Client: Which surface of the target does this minibinder cover?

Consultant: It covers a patch of strands and loops on the DNA transformation protein TfoX from Undibacterium, where aromatic and other hydrophobic side chains lie alongside basic ones. All structures and binding effects here are computed, and none has been measured in the laboratory.

Client: The target sequence is: MSSSAEFTAYIKEKFEILGDVSFSRFFGGIGISYSEVQFAMVMGNTLYFCVDDSNRDAYVETGMQPFSYATRKKTILVSKYYSVPEEVLDNPGTLREWAQAAIKAAHAKSKKKH

The starting binder is: DPEIEEAIDALVNAKGAGGFIASVFSFLREVTPENMTAEELKRYVKNSPEIMRRLKNGFQKQAEVLDLGVPITDEIAERLLDLAVDAYAAQQ

This is the structural model for those sequences.
């Protein structure tokens, strides 16, 4: 069993209490949805939350970075997801607040076309 | 089709080529018989509509995570399957 599987189980346990949360596998990791809108994901050993202008400053202030991946030619930033700080993971009340903000950001994006 | 080629490159390389192969084979081990050659495995999967549907769905969700604007068609899913199986076989 890999440490990634253990981290994923840990994250699933933390999100069970929100209700109406579902998990879906993709080849890169696990997506986490509320009311069928994905607001978070786990890739490797990192939890990411959905971010828009309403919640980005909190991530930047704690030094968190957007999700990124490399292709053969360049690194791509996906600024709609940021890694979640460890101190947020360690505090259930704070985690709930940040998750709710991520759900709101994700819901707003699902209504808009870019 | 440069947009499609960029999407395939991203899907193959986002976790590195080793991570791509490992992810696809974790799925294939669940749904295919043991002891197939590379060509037998590719043919088995391509002739199995339910396996193909699950493969497409997995890649479609990954494409959404990577913010790719390309739908994962049967053709793209088959190319990704071939890439993973051929790369694995070359390592043997």
């Amino acid at each position: 069993m890999s440490s990634s599987a253990e981290f994923t189980a840990y994250i699933k346990e933390k999100f069970e209490i929100l209700g109406d949360v579902s998990f879906s596998r993709f080849f890169g990791g696990i997506g986490i949805s509320y009311s069928e809108v994905q607001f978070a994901m786990v890739m490797g050993n990192t939890l990411y939350f959905c971010v828009d202008d309403s919640n980005r400053d909190a991530y930047v202030e704690t030094g968190m970075q957007p999700f990124s991946y490399a292709t053969r030619k360049k690194t791509i930033l996906v600024s709609k997801y940021y890694s979640v700080p460890e101190e947020v993971l360690d505090n259930p009340g704070t985690l709930r607040e940040w998750a709710q903000a991520a759900i709101k950001a994700a819901h707003a994006k699902s209504k808009k076309k870019h | 089709d440069p947009e499609i080629e960029e999407a395939i490159d991203a899907l193959v390389n986002a976790k590195g080529a080793g991570g791509f192969i490992a992810s696809v084979f974790s799925f294939l081990r669940e749904v295919t018989p043991e002891n197939m050659t590379a060509e037998e495995l590719k043919r088995y999967v391509k002739n199995s509509p339910e396996i193909m549907r699950r493969l497409k769905n997995g890649f479609q969700k990954q494409a959404e995570v990577l913010d790719l604007g390309v739908p994962i068609t049967d053709e793209i899913a088959e190319r990704l399957l071939d890439l993973a199986v051929d790369a694995y076989a070359a390592q043997q």

How do they meet?

Consultant: Binder helices 2 and 4 gather around target Phe27, and helix 4 also covers target Phe26, Met41, Phe67 and Tyr69. Helix 1 lies along the target stretch from Tyr69 to Arg72.

Client: Every mutation is in the binder, and each mutant is compared with the running best. What does Lys61 to Arg do?

Consultant: Predicted binding is essentially unchanged, so the starting design stays. This helix 4 residue still rests on target Phe26, and arginine adds hydrogen bonds to target Ser24, Gln38 and the Arg25 backbone, with no evident benefit.

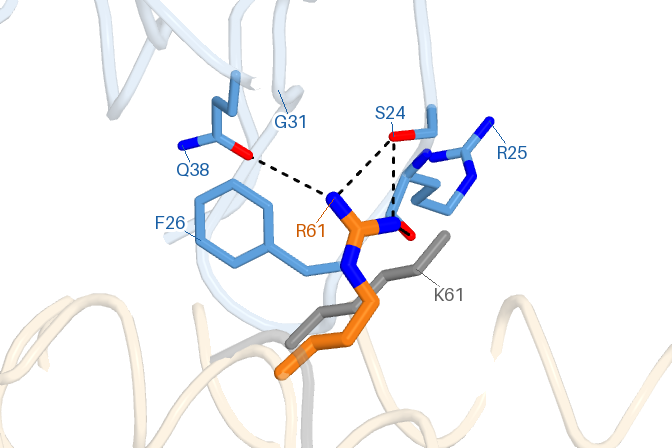
Lys61 to Arg, with the old side chain in gray, the new one in orange, and target residues including Ser24, Arg25, Phe26 and Gln38 in blue. Throughout, dashed lines are the polar contacts of just the one model drawn; a bond that most other predictions lack is treated as absent in the text.

Client: And Asp9 to Ala?

Consultant: It is computed to be unfavorable. In helix 1, the aspartate touches target Thr71 and holds target Arg72 through a salt bridge and a hydrogen bond to its backbone. Losing the carboxylate is a plausible cause, though the mutant cannot be placed reliably.

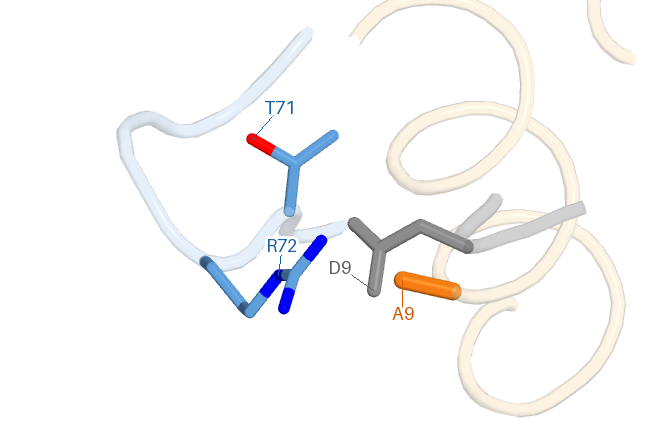
Asp9 to Ala, beside target Thr71 and Arg72.

Client: What about Asn13 to Asp, Lys61 to Val and Asp67 to Tyr?

Consultant: Predicted binding is greatly reduced. Originally, Asn13 grazes target Ala70 and Arg72, Lys61 rests on target Phe26, and Asp67, in a binder loop, meets target Val78. The new arrangement is too uncertain to show which mutation does the damage.

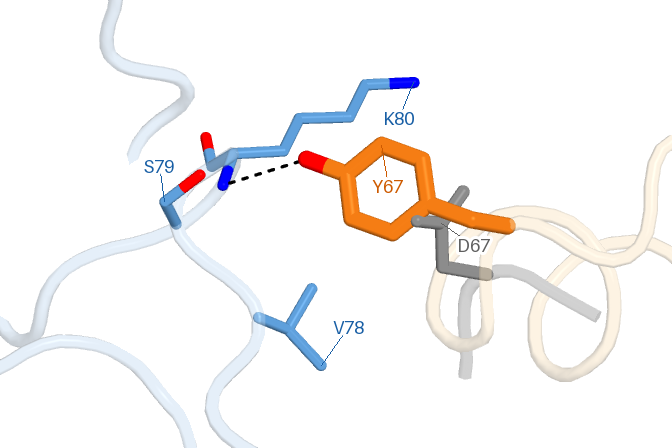
Asp67 to Tyr, near target Val78, Ser79 and Lys80.

Client: How does Phe59 to Tyr fare?

Consultant: The predicted effect is positive, and this becomes the running best. Either ring, on helix 4, sits against target Phe27. Binder Val24 now joins it, while binder Lys15 and Gln62 gain hydrogen bonds to the target backbone at Ala70 and Gly28, respectively. Binder Asp9 and Ala10 lose some contact. The hydroxyl has no evident target partner, so it may act by subtly reseating the binder.

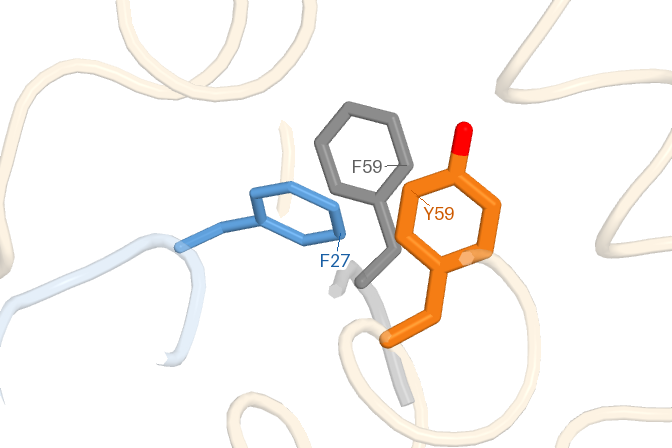
Phe59 to Tyr, beside target Phe27.

Client: What happens with Gly18 to Arg, Val24 to Ile and Val65 to Glu?

Consultant: The calculation strongly disfavors them and yields no dependable binding arrangement. Beforehand, in helix 2, Gly18 skims target Gly28 and Met43, and Val24 meets target Phe27. Val65, in helix 4, covers target Phe26, Met41 and Phe67. Burying a charge there is probably costly, but the glutamate's effect is not isolated.

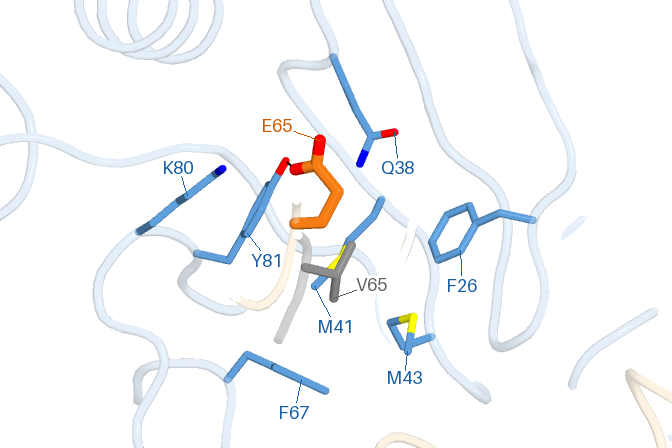
Val65 to Glu, among target residues including Phe26, Met41 and Phe67.

Client: And Gly19 to Ile with Val65 to Phe?

Consultant: Predicted binding is reduced. Gly19 in helix 2 only brushes target Phe27, and isoleucine finds no lasting contact. Phe65 keeps valine's partners and also reaches target Met43, but binder Lys61 and Gln62 lose their hydrogen bonds to the target. The added bulk may disturb the fit.

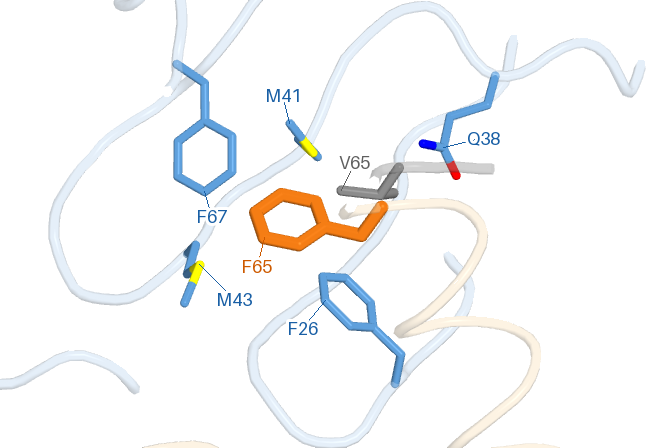
Val65 to Phe, with target Phe26, Gln38, Met41, Met43 and Phe67.

Client: What does Ala17 to His do?

Consultant: The predicted effect is about neutral, and it is not kept. This helix 2 alanine lies at the fringe of target Gly28, Met43, Phe67 and Tyr69, and histidine makes no consistent contact. Elsewhere, the contact changes that accompany Tyr59 reverse without apparent cost, so they alone seem not to explain its advantage.

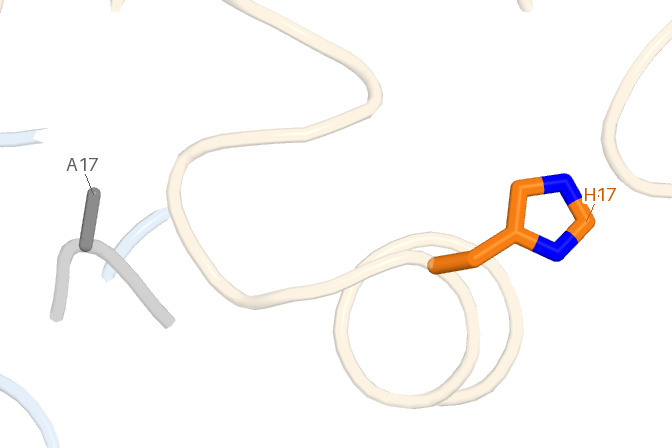
Ala17 to His, with the old binder overlaid on the new pose and no target residue near enough to draw.

Client: How about Val24 to Trp with Leu68 to Phe?

Consultant: The pair is computed to be unfavorable. Tryptophan keeps valine's contact with target Phe27, and Phe68, in the binder loop, leans on target Tyr69, which leucine hardly reaches. However, binder Ser23 and Gln62 lose hydrogen bonds to the target backbone at Phe27 and Gly28, which may outweigh the added contact.

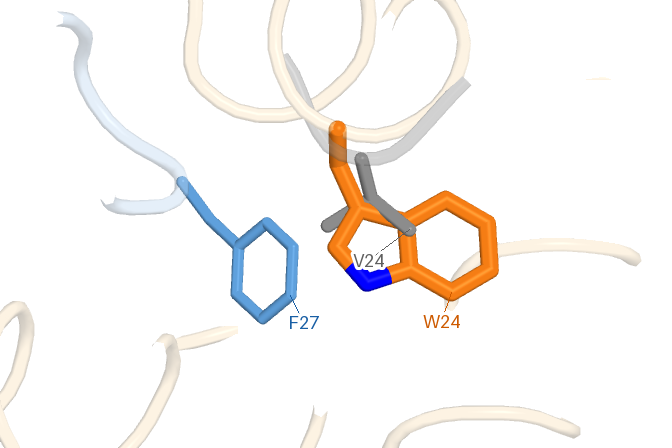
Val24 to Trp beside target Phe27, with the old binder overlaid on the new pose.

Client: And Lys61 to Arg with Val65 to Ile?

Consultant: Predicted binding is improved, and both enter the running best. Lys61 already reaches target Ser24 and Phe26 here, and arginine adds hydrogen bonds to target Gln38 and the Arg25 backbone. Ile65 keeps target Phe26 and Met41 but leaves Phe67. Since arginine alone is neutral in the starting design, isoleucine may supply a snugger fit, or the two may cooperate.

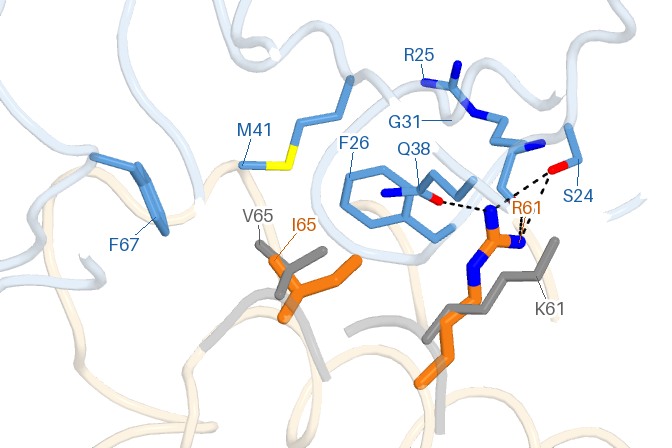
Val65 to Ile and Lys61 to Arg, with target residues including Ser24, Phe26, Gln38 and Met41.

Client: What about Leu66 to Val?

Consultant: The predicted effect is strongly negative. From helix 4, leucine lies against target Phe67 and Tyr69, and its backbone hydrogen-bonds to Tyr69. Valine retains only the packing against Tyr69. Binder Lys15 also lets go of target Ala70, and binder Asp67 of target Val78. In this setting, the shorter side chain appears to seat poorly.

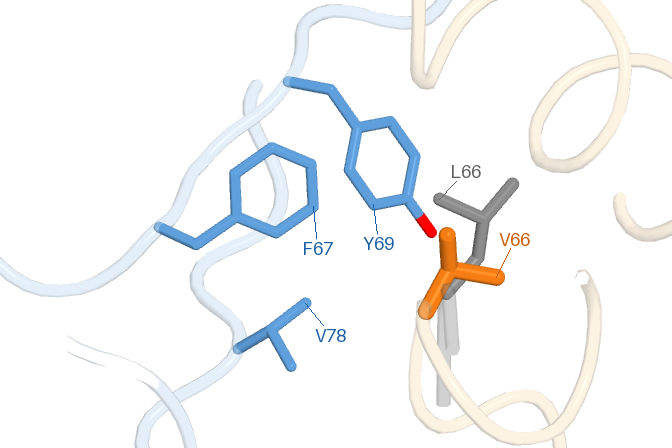
Leu66 to Val, beside target Phe67, Tyr69 and Val78.

Client: How do Lys15 to Met and Asp67 to Glu fare?

Consultant: They are disfavored by the calculation. In helix 1, position 15 trades its backbone hydrogen bond with target Ala70 for contact with target Gly28 and Met43. Glu67 meets target Val78 as aspartate does. Binder Phe20 and Val24 leave target Phe27, and binder Arg61 loses its bond to target Arg25, which may contribute.

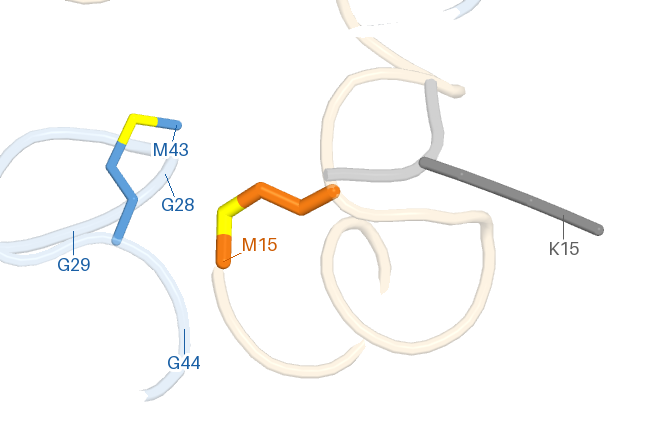
Lys15 to Met near target Gly28, Gly29, Met43 and Gly44, with the old binder overlaid on the new pose.

Client: And Lys15 to Met, Leu66 to Val and Asp67 to Glu together?

Consultant: Predicted binding is reduced. The binder shifts, and Val66 now keeps all of leucine's interactions. Met15 leaves target Ala70 for Phe27 and Gly28, binder Asn13 bonds to that alanine's backbone instead, and Glu67 stays on target Val78. The previous mutant's losses at target Phe27 and Arg25 recur, perhaps offsetting these gains.

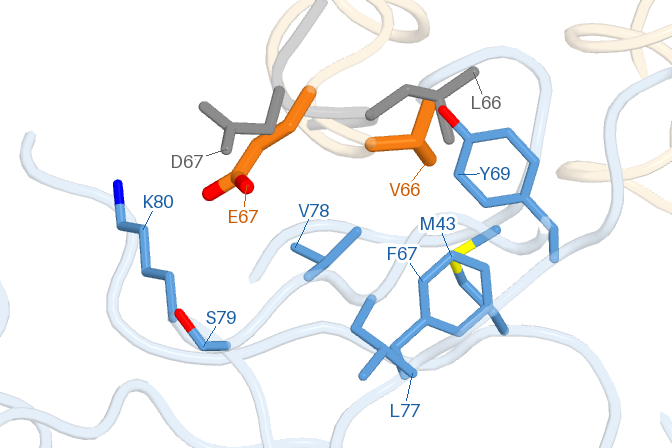
Leu66 to Val and Asp67 to Glu, with target residues including Phe67, Tyr69, Val78 and Lys80.

Client: What about Lys15 to Met, Gln62 to Ser and Leu66 to Val?

Consultant: Predicted binding is greatly improved, making this the running best. The binder again shifts, with Met15 on target Phe27 and Gly28, Asn13 bonded to target Ala70, and Val66 preserving leucine's interactions. In helix 4, Gln62 bonds to the target backbone at Gly28, whereas Ser62 bonds to it at Phe27 and nestles against that residue. Binder Ser23 makes the opposite switch. The small serine may allow a closer fit, but this mutant also differs from the previous one in retaining Asp67, so serine cannot take sole credit.

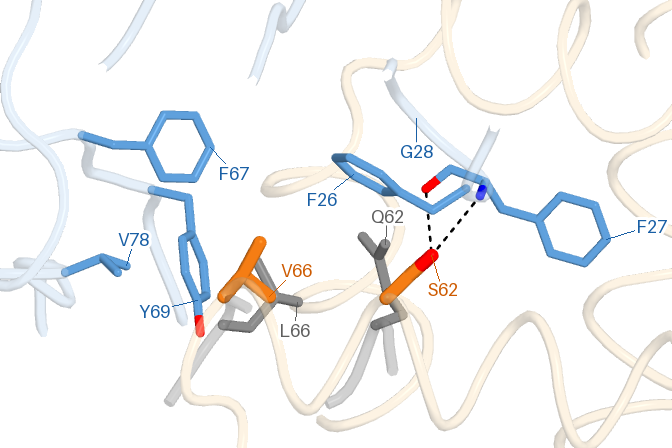
Leu66 to Val and Gln62 to Ser, with target residues including Phe27, Gly28, Phe67 and Tyr69.

Client: What follows from Glu6 to Gln, Val24 to Asn and Glu64 to Tyr?

Consultant: The predicted effect is negative. Glu6 in helix 1 touches target Arg72 and Lys73, while glutamine keeps only Lys73. Asn24 remains against target Phe27, and Tyr64 in helix 4 keeps its backbone bond to target Lys80 while adding contact with Lys113. Removing acids near basic residues could hurt, as could putting an amide against a hydrophobic ring.

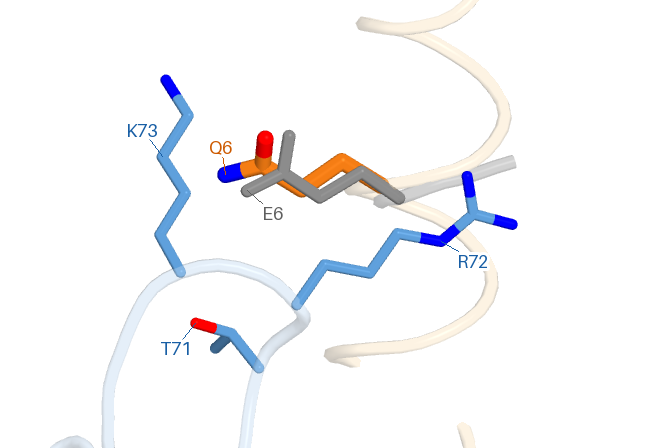
Glu6 to Gln, near target Thr71, Arg72 and Lys73.

Client: And Leu55 to Ile with Asp67 to Asn?

Consultant: This is computed to be highly unfavorable. Leu55 in helix 4 rests against target Phe27, which isoleucine scarcely reaches. Asp67 now has a salt bridge to target Lys80, which neutral asparagine gives up, touching target Val78 instead. Binder Glu64 also loses its bond to that lysine. Either mutation could account for the drop.

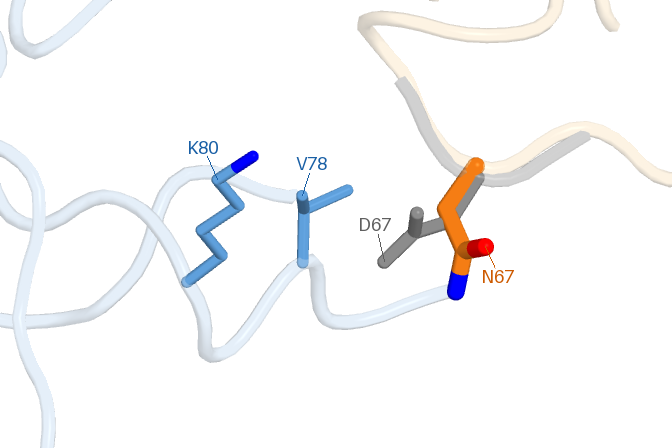
Asp67 to Asn, beside target Val78 and Lys80.

Client: What does Val66 to Ile do?

Consultant: Predicted binding is sharply reduced. Isoleucine keeps the interactions with target Tyr69 but loses target Phe67 despite being larger. Binder Ala10 also parts from target Thr71, and binder Ser62 no longer nestles against target Phe27. Exact shape seems to matter more here than hydrophobicity alone.

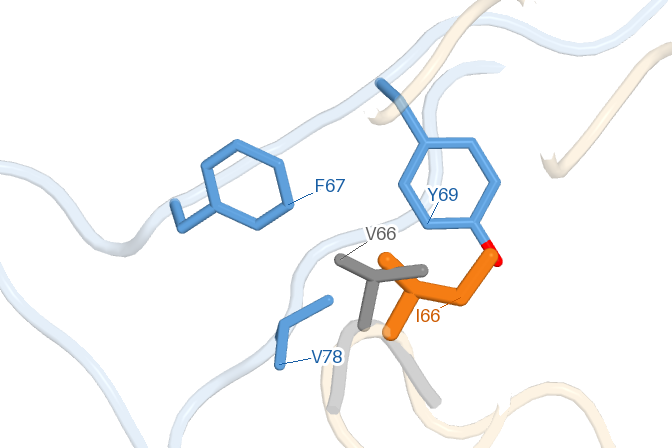
Val66 to Ile, beside target Phe67, Tyr69 and Val78.

Client: How about Ala14 to Val with Val66 to Ser?

Consultant: The calculation heavily disfavors the pair. Val14 in helix 1 adds target Phe67 to alanine's contact with Tyr69, while Ser66 keeps target Tyr69 but loses Phe67. Binder Ala10 and Ser62 suffer the same losses as with Ile66. Reaching that ring from helix 1 apparently does not compensate.

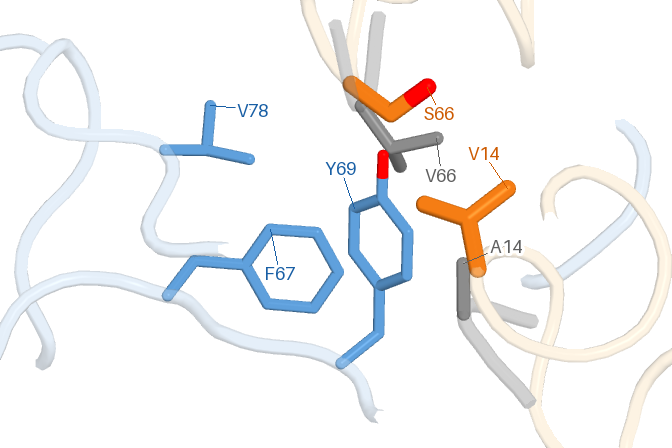
Val66 to Ser and Ala14 to Val, with target Phe67, Tyr69 and Val78.

Client: And Glu6 to Ala, Ser62 to Asn and Val66 to Phe?

Consultant: They are computed to be unfavorable. Ala6 loses target Lys73 and only grazes Arg72. Asn62 keeps serine's interactions with target Phe27, and Phe66 adds target Met43 to valine's partners, while binder Met15 leaves target Gly28. The lost acid or the extra bulk may be responsible, but the contacts do not settle it.

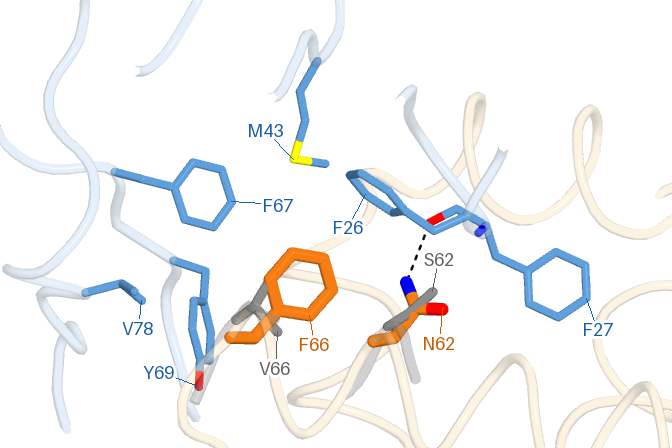
Val66 to Phe and Ser62 to Asn, with target residues including Phe27, Met43, Phe67 and Tyr69.

Client: Which design comes out best overall?

Consultant: The one carrying Lys15 to Met, Phe59 to Tyr, Lys61 to Arg, Gln62 to Ser, Val65 to Ile and Leu66 to Val. Its predicted binding is greatly improved over the start, and its interface is modeled with confidence.

Its sequence is: DPEIEEAIDALVNAMGAGGFIASVFSFLREVTPENMTAEELKRYVKNSPEIMRRLKNGYQRSAEIVDLGVPITDEIAERLLDLAVDAYAAQQ

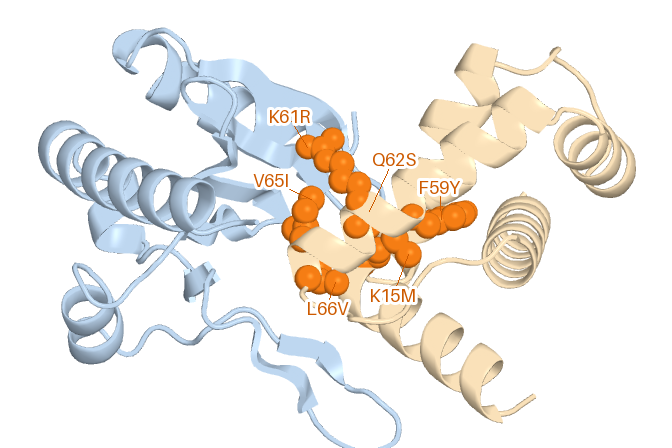
The final complex, with the target in pale blue, the binder in pale orange, and side chains that differ from the start as orange spheres.

Client: So what does this target want from a binder?

Consultant: The predictions favor enclosing target Phe27 with hydrophobic and aromatic side chains, here binder Met15, Val24, Phe27, Leu55 and Tyr59, while the binder's small Ser23 and Ser62 hydrogen-bond to that target loop's backbone. Binder Arg61 and the medium-sized, hydrophobic Ile65 cover target Phe26.

At binder position 66, they favor a hydrophobic side chain reaching both target Phe67 and Tyr69: leucine in the original pose, or valine in the shifted pose that comes with Met15 and Ser62. Around this core, they favor acids facing basic residues, with binder Glu6 and Asp9 near target Arg72 and binder Asp67 paired with target Lys80.

They disfavor mutants that remove those acids, put glutamate at binder position 65, place isoleucine or serine at 66, or add large rings at 24, 65 or 66, although much of that evidence comes from combined mutations. Extra contacts alone do not ensure better predicted binding, and a mutation disfavored by itself can belong to a favored combination.